# A helical minibinder against a RelE/ParE family toxin

The starting design is a 94-residue minibinder that rests its second and third helices against a bacterial type II toxin-antitoxin system toxin of the RelE/ParE family.

Target: MAESRRPLVWLHGEIKTPPFSATARIETGLLLRRLQRGEKIGLPHVRPMPVIGARCAELRIVDENVTWRILYRADVDAIVIVAVFAKKTQATPATILAAAKARLRQYDRATRGED

Starting binder: MTKEEKEHLKATKEFRAKVKEATRRLNALLEKAIRDGNEKRKQQILAIMEEHGSMVRALEKFMNSDDPALKKKFEILFKLHFRIKDDLLKKLEQ

Predicted starting complex, target first:
């Protein structure tokens, strides 16, 4: 089903600090490839994030002393990555949620407002 | 050649040039981080290179699609992508 694989669209421009370890990079790649194939991934790796919007979720990557979060929306034609951050607390910071929503609005205006 | 086909060809050429230049800049930054022994910066650059490559593959899929809507999506998104990367690269090059 290679034709049904959705590409990754990266809309964030943050520099990861600290960077992913090699192990976390491999795990992230494997999980993202599963999402691209349309596989449903449940807890503990993926948590729905309706606060961001429909089809939005959080991918969780445990990396040594930090847990990385990747916020995305699963569109029909792409997996749209809208935030990547290291989470020191359980709550997602309001600034990160606001940025994710703004990036999705910009993406939707750019790709649909041309119609 | 239609107007749409001309615009797509122009966008394709511009995209390929921007990929080449961004890749050159990233490689230069990586080489500097290695020379400086800056392991943290090296890993940051490698991550940026991975995300850049993944986005380029997405853009190529849209660019090469027979679907006019996906071709249009490509024409808009590659400019957004390279604005993001140019800002990032400028910060790293300072």
């Amino acid at each position: 089903m290679a034709e049904s694989r959705r590409p990754l669209v990266w809309l964030h421009g943050e520099i990861k600090t600290p960077p992913f370890s090699a192990t976390a990079r491999i795990e992230t790649g494997l999980l993202l490839r599963r999402l691209q194939r349309g596989e449903k991934i449940g807890l503990p790796h993926v948590r729905p994030m309706p606060v961001i919007g429909a089809r939005c979720a959080e991918l969780r990557i445990v990396d040594e002393n930090v847990t990385w979060r990747i916020l995305y929306r699963a569109d029909v034609d792409a997996i749209v990555i809208v935030a990547v951050f290291a989470k020191k607390t359980q709550a997602t910071p309001a600034t990160i949620l606001a940025a994710a929503k703004a990036r999705l609005r910009q993406y939707d205006r750019a790709t649909r407002g041309e119609d | 050649m239609t107007k749409e086909e001309k615009e797509h060809l122009k966008a394709t050429k511009e995209f390929r040039a921007k990929v080449k230049e961004a890749t050159r800049r990233l490689n230069a930054l990586l080489e500097k981080a290695i020379r400086d022994g800056n392991e943290k910066r090296k890993q940051q650059i490698l991550a940026i290179m991975e995300e850049h490559g993944s986005m380029v593959r997405a853009l190529e899929k849209f660019m090469n699609s027979d679907d006019p809507a996906l071709k249009k999506k490509f024409e808009i998104l590659f400019k957004l992508h390279f604005r993001i990367k140019d800002d990032l690269l400028k910060k790293l090059e300072q």

Binder helix 2 follows the target strand containing V9 and W10, then the loop running through H12, I15, K16 and P19. Helix 3 touches that loop too, along with the target helix spanning Q106 to T111. All structures and binding effects here come from computation, not experiment. Each step is compared with the parent sequence, meaning the best design up to that point.

## Along the target's loop and strand

Step 1 combines Q44Y and L80V. Binder Q44 lies against target I15 and hydrogen-bonds to T17 and the K16 backbone, while binder L80 touches target Q106. What the pair does to predicted binding is weaken it severely, and no reliable bound arrangement emerges. Tyrosine may be unable to reproduce glutamine's hydrogen bonds, though the shorter valine could also be responsible.

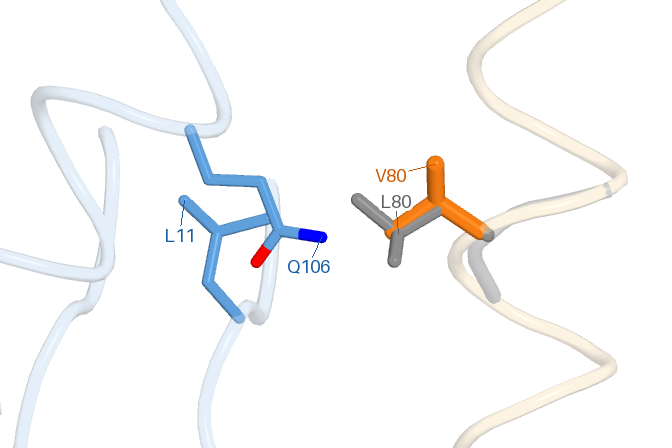
L80V overlaid on the parent's pose near target L11 and Q106, with the old side chain gray, the new one orange and target residues blue. Each close-up shows one of several predicted models, with close polar atoms joined by dashes; the text goes by what most predictions agree on, which may be fewer bonds.

Step 2 makes I48W and S54I on helix 2. Binder I48 only grazes target I15, whereas S54 sits against target W10 and hydrogen-bonds to it. With both applied, binding is predicted to be greatly reduced, and the binder's placement becomes uncertain. Isoleucine has no hydroxyl to offer W10, and either larger side chain might crowd the interface.

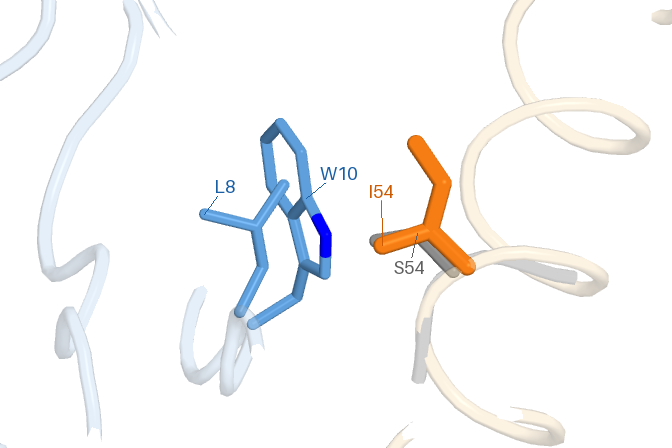
S54I overlaid on the parent's pose, with target L8 and W10.

Step 3 introduces F78H and H81I at helix 3 positions that have no consistent contact with the target. Following these mutations, the modelled complex shows badly impaired binding and no dependable geometry. Interface contacts do not explain this; the binder's own packing may be disturbed.

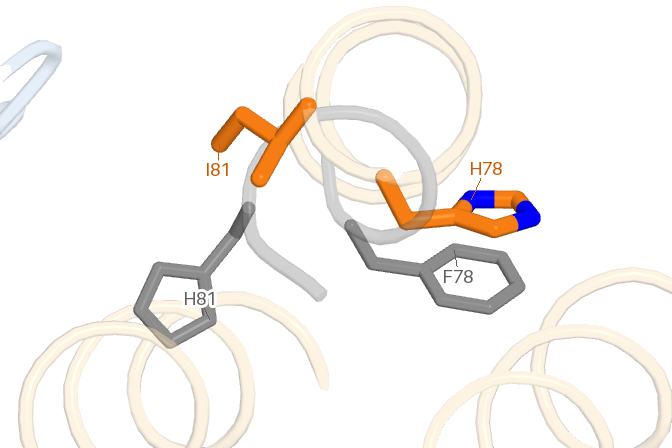
F78H and H81I, with no target residue near enough to draw.

Step 4 pairs E51D with K72F. Binder E51 leans on target W10, hydrogen-bonds to H12 and forms a salt bridge with K16. Binder K72 has no lasting partner on the target. The expected effect is that binding gets much weaker, with no trustworthy complex to inspect. Aspartate keeps the charge but is one carbon shorter, so reach may matter, although K72F cannot be ruled out.

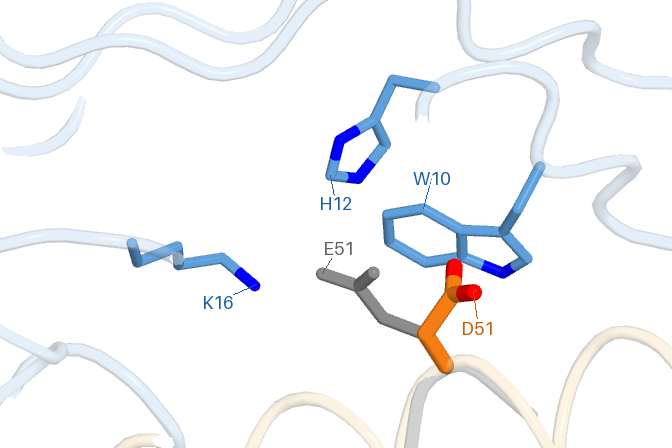
E51D superimposed on the parent's pose beside target W10, H12 and K16.

Step 5 tries Q44L and E50I, replacing the glutamine bonded to the target loop and a glutamate that pairs with target R25. Grafting them onto the parent sequence greatly loosens its predicted grip and leaves its position unresolved. Neither hydrocarbon side chain can make the old polar interactions, a plausible cause that cannot be assigned to one site.

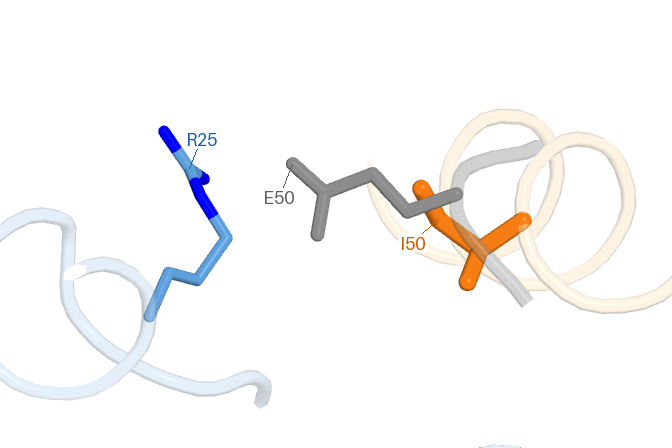
E50I overlaid on the parent's pose next to target R25.

## The edges near target P19 and A110

Step 6 makes K40L and I76N. Binder K40 just brushes target P19, and I76 rests on target A110. Here the mutations raise predicted binding, and this variant becomes the parent sequence. L40 settles against the proline, while N76 keeps the A110 contact and adds a hydrogen bond to its backbone. Binder L77 also picks up target V9. Leucine suits a nonpolar proline ring and an amide suits exposed backbone, so either mutation or both may help.

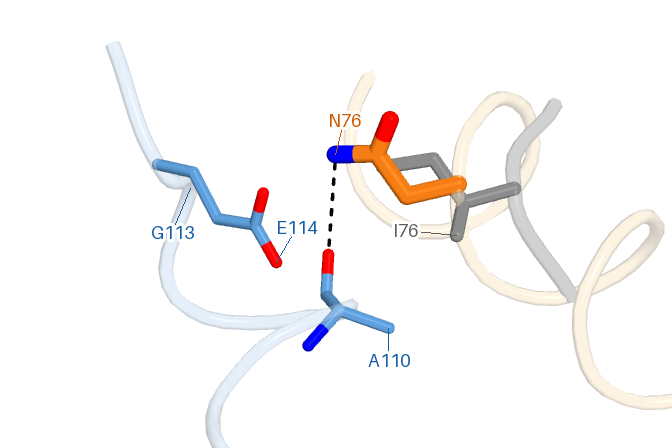
I76N with target A110, G113 and E114.

## The loop from target H12 to T17

Step 7 applies Q44Y and L80V to the new parent sequence. Binder Q44 still touches target I15 and bonds to T17, and L80 still meets target Q106. What this does to computed binding is weaken it sharply, again without a credible bound structure. The mutations at the edges apparently cannot offset whatever this pair disrupts.

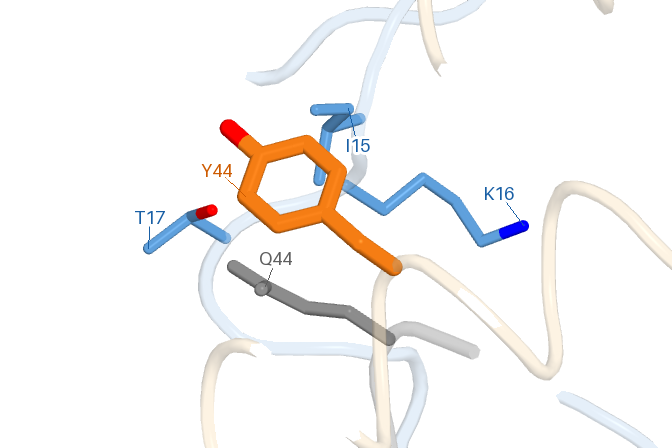
Q44Y superimposed on the parent's pose, with target I15, K16 and T17.

Step 8 is E51N alone, changing the glutamate that engages target W10, H12 and K16. With it applied, binding is predicted to be reduced. N51 stays against W10 but loses both polar interactions. Binder Q44 also loses its bond to target T17, and binder S54 and I84 lose their packing against target W10 and L11, respectively. Together with step 4, this suggests that the site favors glutamate's combination of length and charge.

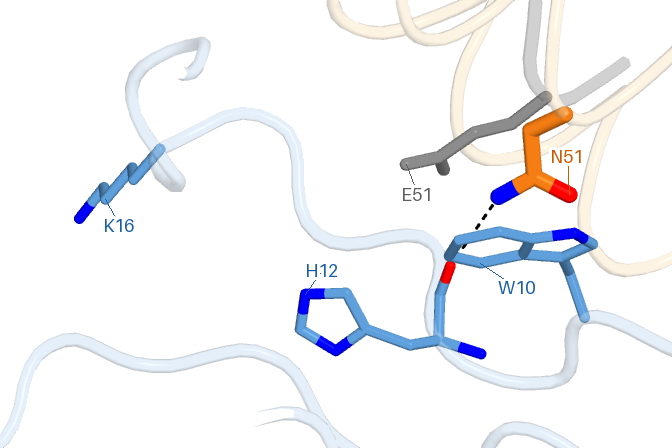
E51N beside target W10, H12 and K16.

Step 9 tries L88W, enlarging a helix 3 leucine that rests on target I15. The expected effect is that binding gets weaker. W88 touches target G13, E14 and I15 and hydrogen-bonds to the G13 backbone, but binder I84 loses its hold on target L11. The bulky ring may shift the helix against the loop, so that extra contacts at one position cost fit nearby.

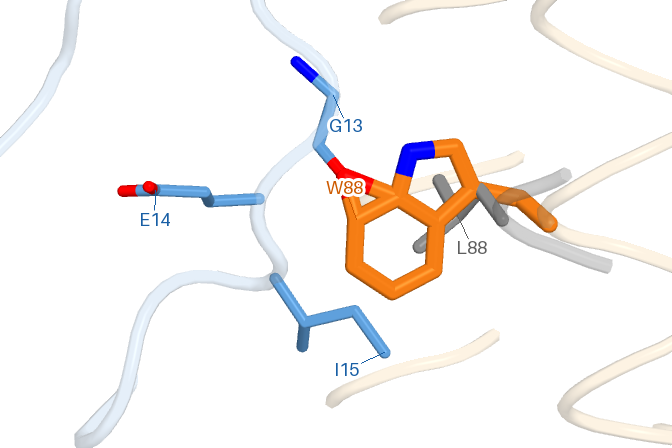
L88W with target G13, E14 and I15.

## The strand and its flanks

Step 10 is M55N, at a binder methionine lying across target V9 and W10. Grafting it onto the parent sequence improves the predicted grip, and it is carried forward. N55 keeps both contacts and adds a hydrogen bond to the W10 backbone. Binder S54 now bonds to the target L8 backbone and binder E51 presses against target H12, although S54 and L77 give up packing against target W10 and V9, respectively. A short amide probably satisfies exposed backbone groups on the strand, which methionine could only cover.

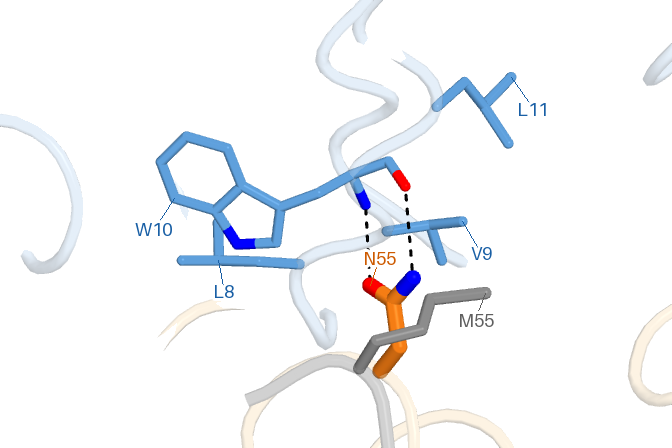
M55N alongside target L8, V9, W10 and L11.

Step 11 makes K61I. The binder lysine hydrogen-bonds to the backbone of target E3 and R5 and lies against P7. Here the mutation keeps predicted binding about steady, and the parent sequence retains K61. Isoleucine preserves only the P7 contact, suggesting that those bonds near the target's terminus contribute little or are offset by nonpolar packing.

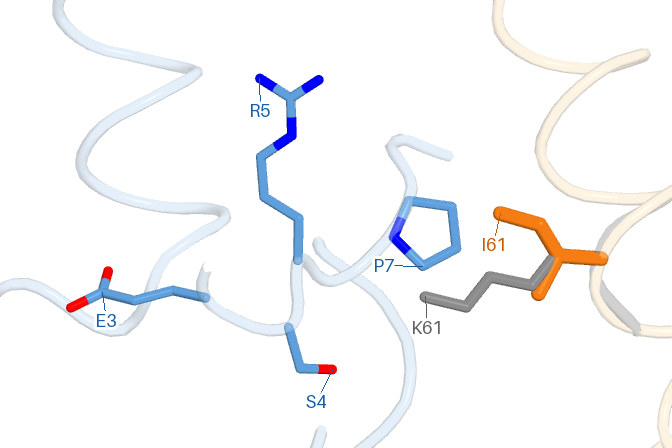
K61I near target E3, S4, R5 and P7.

Step 12 tries I84M, where the binder isoleucine now only skims target L11 and G13. What this does to modelled binding is leave it essentially as is, so I84 stays. Methionine reaches target L11 and H12, but binder S54 loses its bond to the target L8 backbone. The gain and loss may cancel.

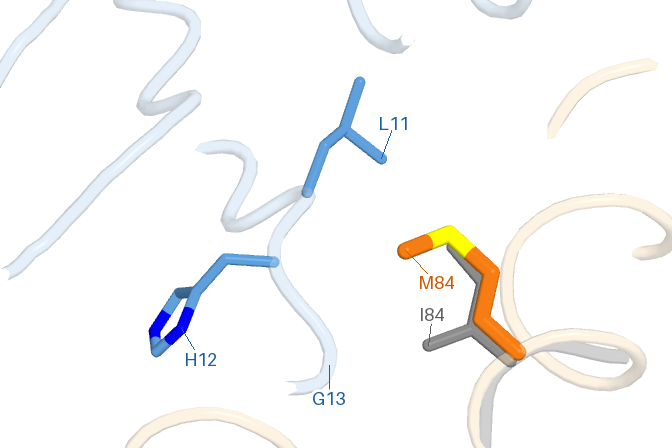
I84M with target L11, H12 and G13.

Step 13 combines F62L and R83K. Binder F62 sits against target P7, and R83 makes glancing contact with target Q106. With these applied, binding is expected to be reduced. Neither new residue holds a target contact. Binder K61 loses target R5 and P7, and binder K73 loses its bond to target Y107, though L80 gains contact with that tyrosine. The aromatic ring may help seat this end of helix 2, but its role is not separated from that of R83K.

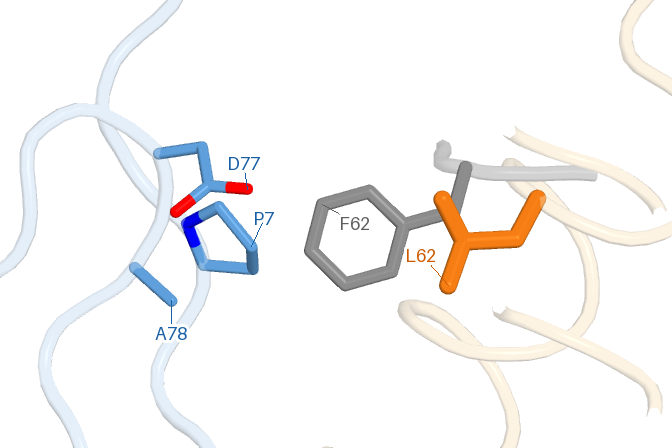
F62L near target P7, D77 and A78.

Step 14 makes N55Q and K61E. Binder N55 touches target V9 and W10 and bonds to the W10 backbone, while K61 engages target E3, R5 and P7. Following these mutations, the modelled complex shows greatly impaired binding. Q55 keeps its W10 interactions but loses V9, and E61 scarcely reaches R5 or P7. The contacts that binder E51 and S54 gained in step 10 disappear, as does the bond from K73 to target Y107. Since isoleucine is tolerated at position 61, losing lysine is unlikely to be the whole story. A negative charge near target R5, a longer amide against the strand, or both may be responsible.

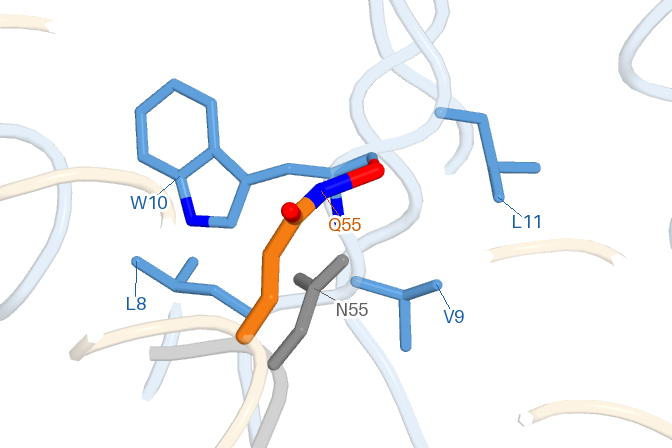
N55Q alongside target L8, V9, W10 and L11.

## The middle of binder helix 2

Step 15 is A47E, at a binder alanine that only just reaches target K16. The predicted effect is that binding gets stronger, and E47 joins the parent sequence. It forms a salt bridge with target K16, lies against P19 and hydrogen-bonds to the F20 backbone. Binder Q44 also gains contact with P19. Glutamate appears to span a gap that alanine left open, placing its carboxylate by a positive charge and a backbone donor.

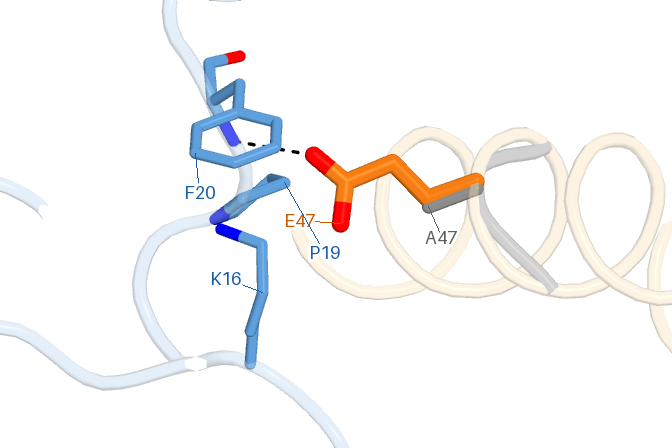
A47E with target K16, P19 and F20.

Step 16 pairs S54M with A58Y. Binder S54 hydrogen-bonds to target W10 and the L8 backbone, and A58 sits against target P7. Grafting these onto the parent sequence drastically loosens its predicted grip, leaving no well-defined complex. As in step 2, the serine hydroxyl is gone and bulk is added where the helix probably has little room, though neither step isolates position 54.

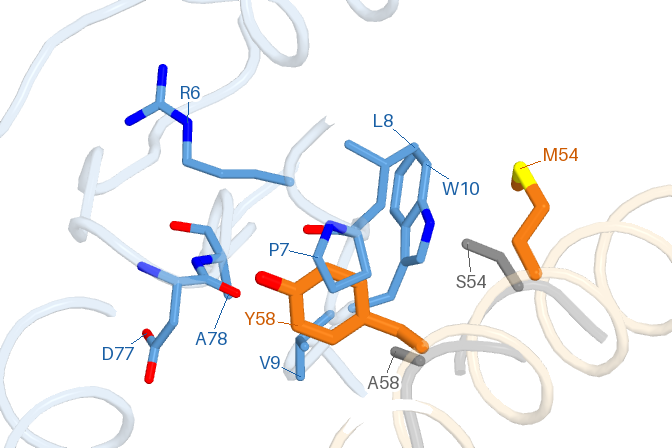
S54M and A58Y overlaid on the parent's pose, with target R6 through W10, D77 and A78.

## What this target wants from a binder

The best design is the one from step 15. It carries K40L, A47E, M55N and I76N, has a confidently modelled interface, and is predicted to bind far better than the start.

Final binder: MTKEEKEHLKATKEFRAKVKEATRRLNALLEKAIRDGNELRKQQILEIMEEHGSNVRALEKFMNSDDPALKKKFENLFKLHFRIKDDLLKKLEQ

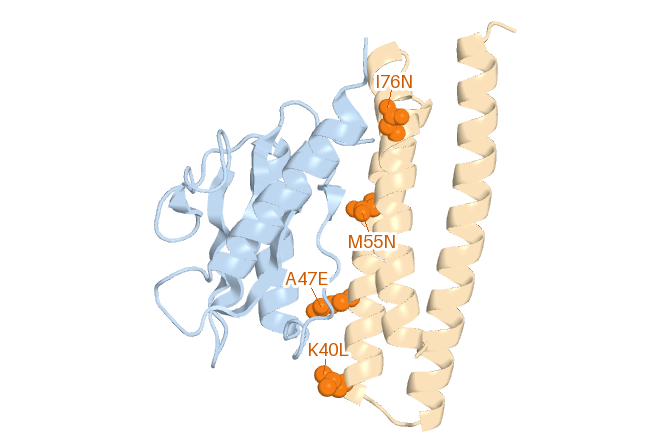
The whole final complex, with the target pale blue, the binder pale orange and side chains that differ from the start as orange spheres.

Along the target strand, the predictions favor compact binder residues: S54 and N55 to hydrogen-bond with the backbone, and A58 against target P7, with aromatic F62 beside it. At the target loop they favor longer polar side chains, with binder Q44 reaching T17, E47 pairing with K16, and E51 engaging W10 and H12. Binder E50 belongs to every favored design but is only changed alongside Q44, so its role is uncertain.

Around this polar center, the favored binder puts L40 on target P19, N76 by the target A110 backbone and L80 on target Q106. Binder K73 and L77 also meet the target helix, and L92 meets target I15, though these three are untested. Position 88 prefers leucine to tryptophan, while 61 accepts lysine or isoleucine and 84 accepts isoleucine or methionine.

The predictions argue against shortening E51 to a neutral amide. On the less specific evidence of paired mutations, they also discourage hydrophobic replacements for Q44, bulk at 48, 54 and 58, glutamine at 55 together with an acid at 61, and replacing both F78 and H81, even though neither steadily contacts the target.